Designing a minibinder against a Eubacteriales phosphotyrosine protein phosphatase I domain-containing protein

Target sequence: MGYRKIVIIGENNLCRSFMAEVILRGLIKRRNVSDIEVISRGLVVLFSEPVSPMAVSILNRHGYEIAEFRSSQLTEEDLESSDLALTMTKEQAEQVRTNFKAQTTCMSVGTFIDIEEEVPEVTEDTPEAFEKCFQSIESWMEAVADRIIGELLP

Starting binder sequence: MEDEEEREERKEERRLRDLNIQFKFLIKRLEDKERERGEEDEELEKYIDEVKKLTKRAKNNPDLLEDIPQDIKQFLRKNFPYPYD

Predicted starting complex, target first:
Amino acid sequence: MGYRKIVIIGENNLCRSFMAEVILRGLIKRRNVSDIEVISRGLVVLFSEPVSPMAVSILNRHGYEIAEFRSSQLTEEDLESSDLALTMTKEQAEQVRTNFKAQTTCMSVGTFIDIEEEVPEVTEDTPEAFEKCFQSIESWMEAVADRIIGELLP
Amino acid sequence: MEDEEEREERKEERRLRDLNIQFKFLIKRLEDKERERGEEDEELEKYIDEVKKLTKRAKNNPDLLEDIPQDIKQFLRKNFPYPYD
Repeated sequence: MGYRKIVIIGENNLCRSFMAEVILRGLIKRRNVSDIEVISRGLVVLFSEPVSPMAVSILNRHGYEIAEFRSSQLTEEDLESSDLALTMTKEQAEQVRTNFKAQTTCMSVGTFIDIEEEVPEVTEDTPEAFEKCFQSIESWMEAVADRIIGELLP
Repeated sequence: MEDEEEREERKEERRLRDLNIQFKFLIKRLEDKERERGEEDEELEKYIDEVKKLTKRAKNNPDLLEDIPQDIKQFLRKNFPYPYD
């Protein structure tokens, strides 16, 4: 019933899915939950690359802990070891469900929190655009944290 | 229970399957991008073909991904820009 490991899946794992991982991990920790692992992966990661410095800067400014991070391609093993897979878009969730053999529950973040919207994209390489994206993702991850922790509690 | 040789074969099979899925996703993105432009783009079509050829060769030799030609890498970075897209 409860979730022990969650994989967040984005396109290239350099911005949105990375930020979502860091934020969700932080929100779970702030709720005094220590037994849920959060990782992130991308669907199309040809070269492992360092994440956006702007994303790191925004997360630091808002008090989130960041370890050194490089983009990583989603594998079958990642899904098999996870209890829940959350994608940035509904199309990404469909691609995961139809192409991997793993039976891991997979849906978009929006679907998981019962909204039609999808995780918004960063539209410009500016601090303002990254701040707006951060605030959206944080709001979404708060709803995700409520859902996953609510299911752990009797 | 698997012996060591069977375990290594299964790990390689999984690695190759994950790789094929990755290239399938890449090719889909490239083809979607071609359709979204709404106009003929010979360079995009050329590199879609080059990626498909790389996929076939890497299917049985995944180490080829470590030597992806620089012009293919530059094309991919140009058409799948940095993470805010």

All structures and outcomes here are computed predictions, and none has been confirmed by experiment.

Problem: The first candidate makes the substitutions D18→E/K73→R in the binder. D18, in helix 1, rests on target T75 and hydrogen-bonds to the backbone of E76, near that residue's negative charge. K73, in helix 4, lies against target F47. What happens when both grow but keep their charges?

Solution: The candidate ranks lower, so the starting sequence remains the working design. Both new residues keep their partners, but binder R29 loses contact with target V44, and binder R77 with target F47. The longer side chains may disturb nearby packing.

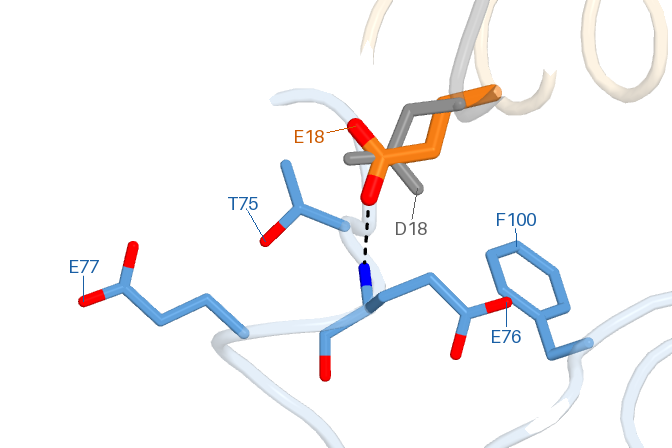
D18→E near target T75, E76, E77 and F100, with the old side chain in gray, the new one in orange and target residues in blue. The close-ups each come from a single predicted structure, whose polar contacts are dashed; the discussion ignores those that don't recur across predictions.

Problem: Next comes I21→Y/D32→Y, both in helix 1. Binder I21 sits against target N99 and F100, while D32 is near the like-charged target E91. How do tyrosines fare here?

Solution: The predicted loss is large, and the pair is dropped. The complex cannot be modelled with confidence. A bulky ring at 21 might crowd the target, but no reliable contacts are available to check this.

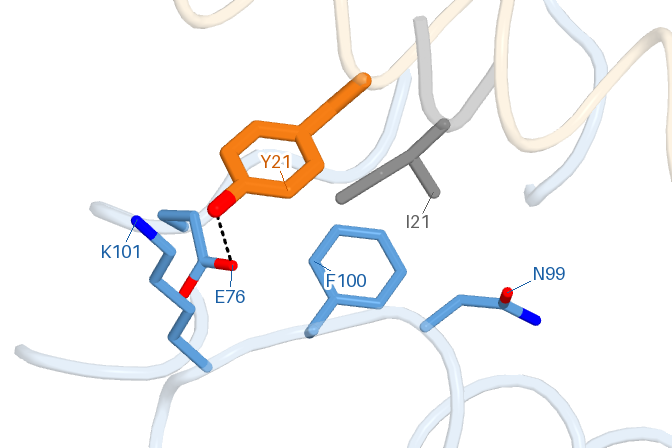
I21→Y beside target E76, N99, F100 and K101.

Problem: Binder Q22 hydrogen-bonds to target Q73 and the V45 backbone, and touches L46. D32 still faces target E91. What does Q22→R/D32→E do?

Solution: Predicted affinity decreases, and the working design stands. R22 still touches target L46 and Q73 but makes neither hydrogen bond, while E32 retains the charge repulsion. Glutamine's amide probably fits this polar spot better than arginine does.

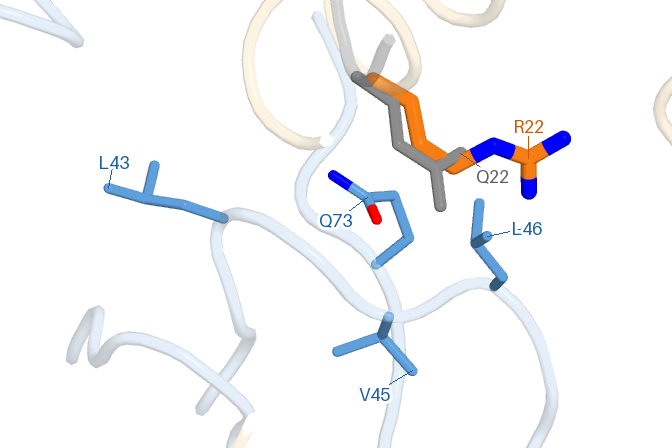
Q22→R with target L43, V45, L46 and Q73.

Problem: Binder L76, in helix 4, contacts target L46, and P81, in the tail, only grazes target N12. How does L76→W/P81→G compare?

Solution: It ranks higher and becomes the working design. W76 spans target V44, L46 and F47, and binder I68 now meets F47 too. G81 lightly touches target N12 and L14, and the backbone of binder F80 gains a hydrogen bond to N12. The broad indole plausibly covers more hydrophobic surface while glycine frees the tail, though their effects cannot be separated.

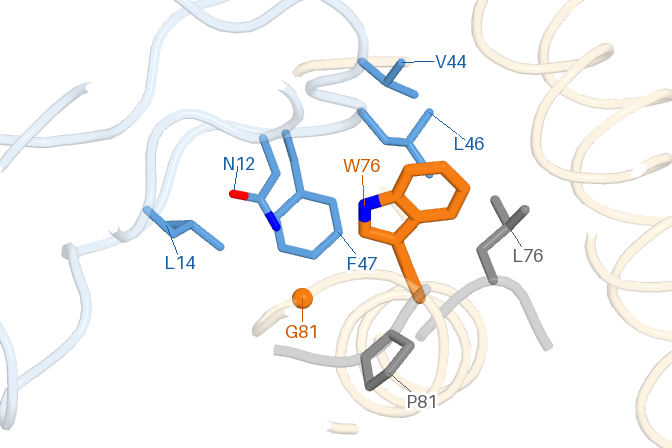
L76→W/P81→G with target N12, L14, V44, L46 and F47.

Problem: Binder R14, in helix 1, forms a salt bridge with target E80, and P83, in the tail, brushes target V122. What follows from R14→S/P83→N?

Solution: The pair is predicted to be neutral and is not kept. S14 has no stable partner, and N83 only skims target V122 through D125. The salt bridge may be dispensable, unless new contacts from binder Y82 and D85 offset its loss.

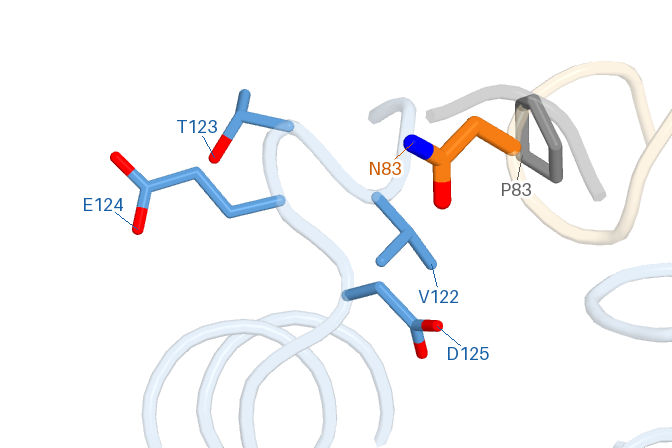
P83→N alongside target V122, T123, E124 and D125.

Problem: In helix 1 of the binder, Q22 hydrogen-bonds to the target V45 backbone, and L26 lies on target V44 and L46. What is the effect of Q22→P/L26→D?

Solution: The candidate ranks far lower and is discarded. No reliable binding arrangement emerges. Proline tends to break a helix, and aspartate would put a charge against hydrophobic side chains, so either could be responsible.

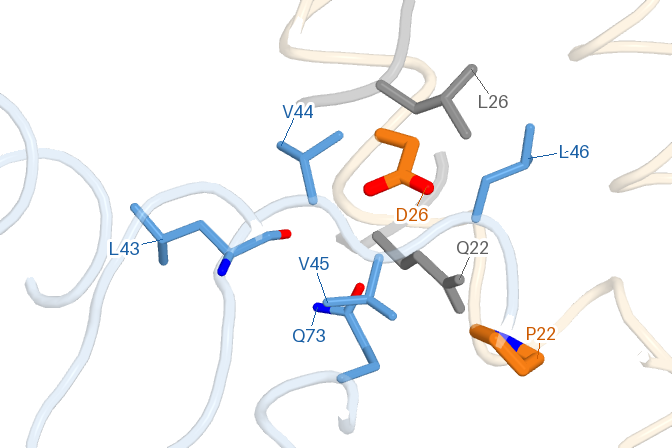
Q22→P/L26→D near target L43, V44, V45, L46 and Q73.

Problem: Consider L26→I/T55→F/Y82→P/P83→R. Binder L26 covers target V44 and L46, while T55, in helix 2, has no lasting contact. In the tail, Y82 meets target L14 and S52, and P83 hardly reaches V122. Where does this candidate rank?

Solution: It is predicted to boost binding, and all four substitutions enter the working design. I26 and P82 keep the old partners, and F55 reaches target L46. R83 hydrogen-bonds to the backbone of target V122 and T123 and lies against E124, D125 and F130. A long, positive side chain should suit that acidic loop, and F55 adds hydrophobic cover, but no single substitution can take the credit.

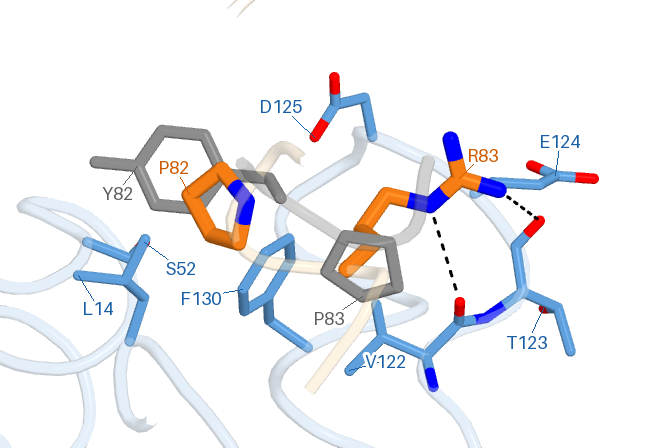
Y82→P/P83→R with target L14, S52, V122 through D125 and F130.

Problem: Binder I68, in a loop, touches target L46 and F47, and I72, in helix 4, grazes L46. The F80 backbone bonds to target N12, and P82 rests on target L14 and S52. What comes of I68→Y/I72→L/F80→H/P82→Y?

Solution: The result is a predicted loss, so nothing carries forward. Y68 adds a hydrogen bond to the target L46 backbone, L72 settles against L46, H80 keeps the N12 bond and Y82 also reaches P53. However, binder F55 leaves target L46, and binder Y84 leaves target E11. The new residues may displace useful neighbors, although the contacts give no clear explanation.

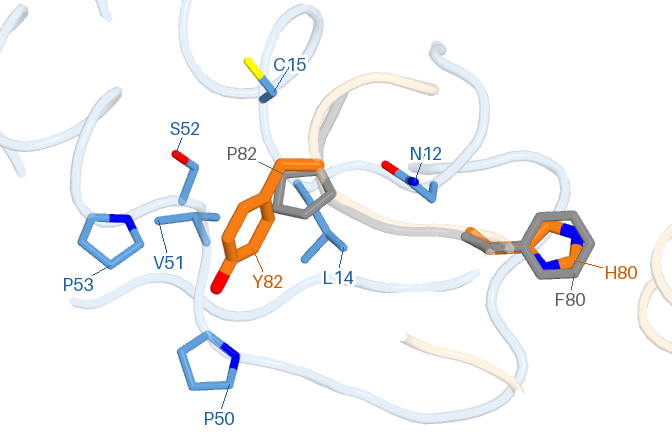
F80→H/P82→Y near target N12, L14, C15 and P50 through P53.

Problem: Binder F25, in helix 1, nestles among target L43, Q95, N99 and F100. In the tail, F80 bonds through its backbone to target N12, P82 meets L14 and S52, and Y84 meets E11 and N12. How does F25→L/F80→N/P82→M/Y84→N fare?

Solution: Predicted affinity decreases, and the set is rejected. L25 retains only target L43. N80 keeps the backbone bond, but M82 shifts to target D125 and F130, and N84 scarcely touches its former partners. Thinner packing at 25 or the rearranged tail could account for this.

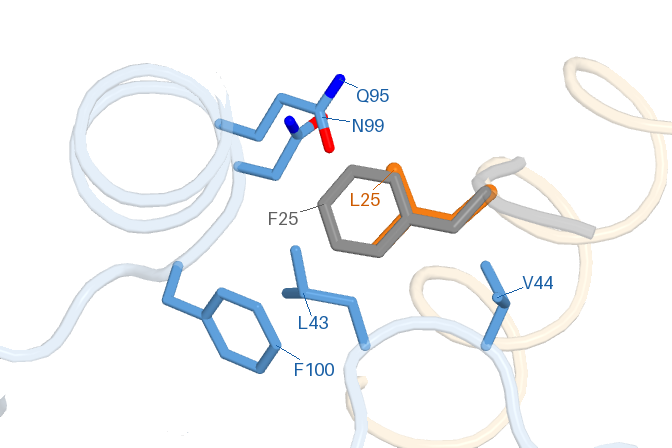
F25→L among target L43, V44, Q95, N99 and F100.

Problem: Binder R17, in helix 1, touches target E76 and K101, and L65, in helix 3, brushes target L46. R83 holds the target's acidic loop. D85, the binder's terminal residue, hydrogen-bonds along the target backbone from E11 to S17. What does R17→Y/L65→F/R83→H/D85→M bring?

Solution: It is predicted to be deleterious, leaving the working design unchanged. Y17 gains a hydrogen bond to target E76, and F65 remains peripheral. H83 only grazes target D125, and M85 abandons the E11 to S17 loop for F130. Backbone NH groups can cradle a carboxylate, which methionine's side chain lacks, so the lost tail bonds are a likely cause.

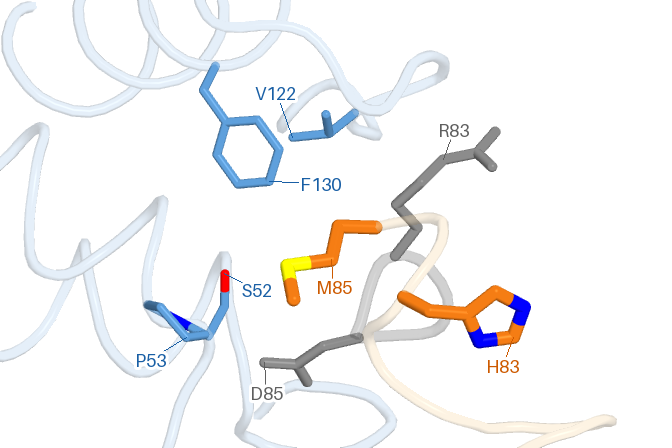
R83→H/D85→M near target S52, P53, V122 and F130, with the old binder laid onto the new pose.

Problem: Binder F25 sits among target L43, Q95, N99 and F100, and K28, a turn along the helix, lightly touches target E91 and Q95. What about F25→Y/K28→T?

Solution: This candidate ranks lower and is set aside. Y25 hydrogen-bonds to target N99 and the Q95 backbone but loses F100, and T28 has no steady partner. Binder R29 also loses its bond to target Q95. Accommodating the hydroxyl may cost more than its new bonds return.

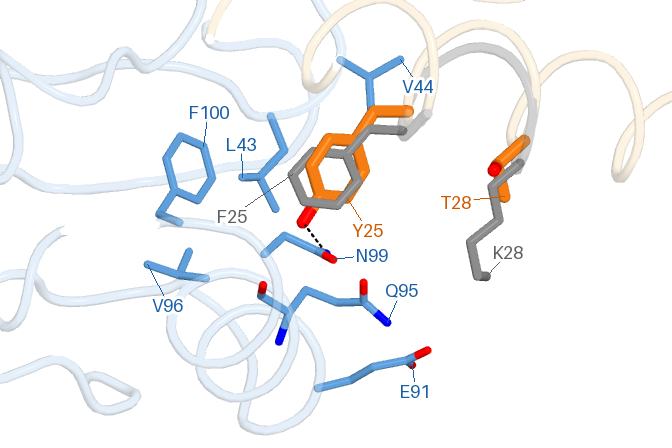
F25→Y/K28→T with target L43, V44, E91, Q95, V96, N99 and F100.

Problem: Binder R14 pairs with target E80, and F25 occupies the site between target L43 and F100. How does R14→K/F25→W compare?

Solution: Predicted affinity is essentially unchanged, and the working design stays. K14 forms salt bridges with target E77 and E80, and W25 keeps the same partners as phenylalanine. The site seems to have room for a larger ring, with no evident benefit.

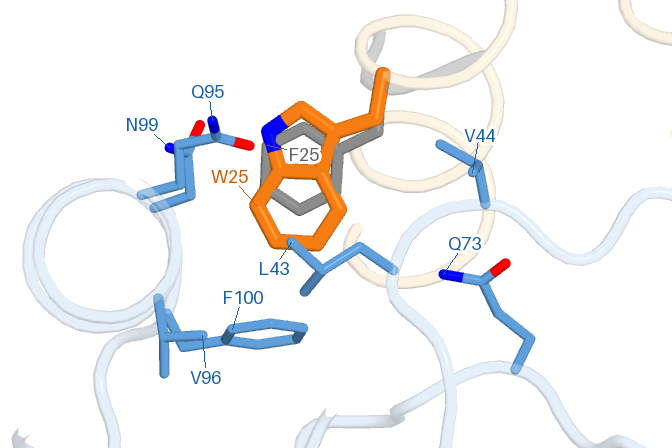
F25→W among target L43, V44, Q73, Q95, V96, N99 and F100.

Problem: Now take Q22→H/L65→Q/R83→N/D85→A. Binder Q22 bonds to the target V45 backbone, L65 skims target L46, and R83 and D85 hold the target's V122 and E11 loops, respectively. What is the outcome?

Solution: The set is predicted to diminish binding and is not adopted. H22 keeps the V45 bond and adds one to target Q73, while Q65 loses touch with the target. N83 and A85 merely brush target V122, and binder F80 and G81 lose their bonds to N12. Releasing the tail is again the likeliest reason.

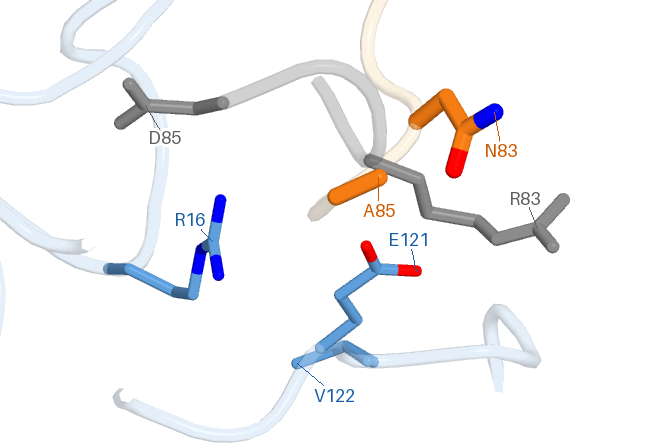
R83→N/D85→A near target R16, E121 and V122, with the old binder laid onto the new pose.

Problem: Binder F25 contacts target L43, Q95, N99 and F100, while K28 is just within reach of E91 and Q95. What does F25→L/K28→Q do?

Solution: It is predicted to be neutral and is not carried forward. L25 again touches only target L43, and Q28 hydrogen-bonds to target Q95. Either that bond compensates or the ring is not essential, which suggests the tail mattered more in the earlier candidate containing L25.

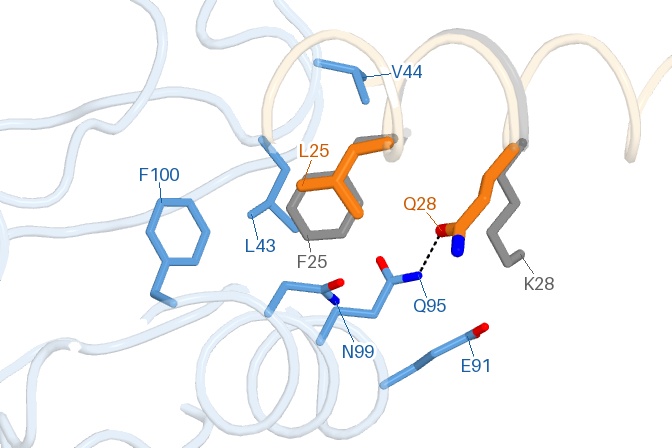
F25→L/K28→Q with target L43, V44, E91, Q95, N99 and F100.

Problem: Binder I21 touches target F100, I68 covers L46 and F47, I72 grazes L46, and P82 rests on L14 and S52. Where does I21→V/I68→T/I72→M/P82→D land?

Solution: It gives a predicted loss, and the working design holds. V21 keeps target F100, but T68 retains only F47, and neither M72 nor D82 makes lasting contact. Polar residues at 68 and 82 probably give up useful nonpolar packing.

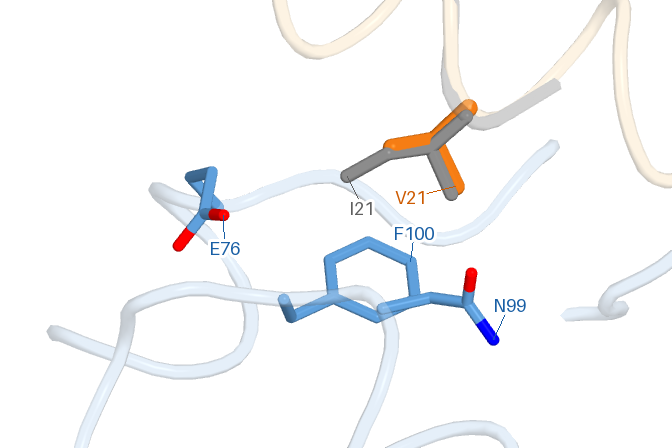
I21→V beside target E76, N99 and F100.

Problem: Binder K24 hydrogen-bonds to target N99, next to F25 in its site by L43 and F100. R29 forms a salt bridge with target E11, touches V44 and bonds to Q95, while R83 holds the acidic loop. What results from K24→N/F25→W/R29→G/R83→H?

Solution: Predicted affinity decreases sharply, and the candidate is dropped. N24 and G29 lose their partners, W25 loses target F100, and H83 touches target D125 and F130 without arginine's hydrogen bonds. Since W25 was tolerated earlier, the lost polar contacts are more likely causes, and glycine may also weaken helix 1.

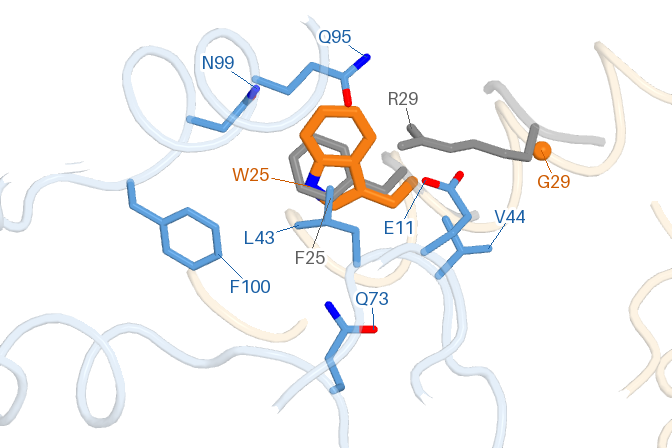
F25→W/R29→G with target E11, L43, V44, Q73, Q95, N99 and F100.

The best design overall carries L26→I/T55→F/L76→W/P81→G/Y82→P/P83→R. It ranks far higher than the start, and its interface is predicted with confidence.

Final binder sequence: MEDEEEREERKEERRLRDLNIQFKFIIKRLEDKERERGEEDEELEKYIDEVKKLFKRAKNNPDLLEDIPQDIKQFWRKNFGPRYD

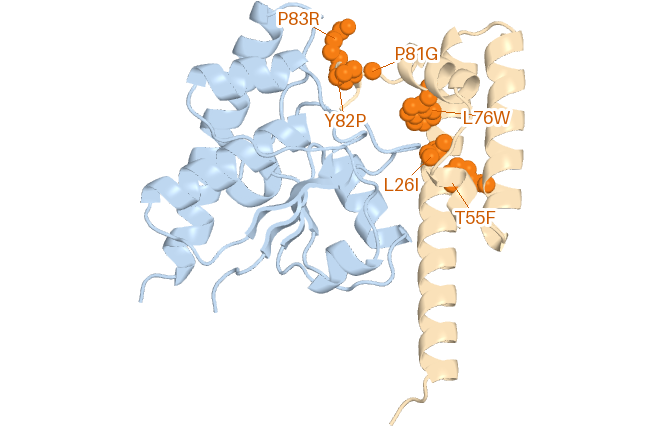
The whole final complex, with the target in pale blue, the binder in pale orange and side chains that differ from the start as orange spheres.

Because substitutions came in groups, each position's role is an inference. The predictions favor hydrophobic cover for target V44, L46 and F47, supplied by binder I26, F55, I68 and W76. They also favor a tail with aspartate at 85 for the target's E11 to S17 backbone, arginine at 83 for its acidic V122 to D125 loop, and G81 and P82 leading into them.

Along binder helix 1, the predictions favor glutamine at 22 for the target V45 backbone, lysine at 24 for N99 and arginine at 29 for E11 and Q95. Position 25 suits a hydrophobic residue against target L43, with some latitude in size, and position 14 appears tolerant. Substitutions to avoid, judging by the company they keep in lower-ranking candidates, include tyrosine at 21 or 25, proline or glycine within helix 1, acidic residues at 26 or 82, and any that strip R83 or D85 of their hydrogen bonds.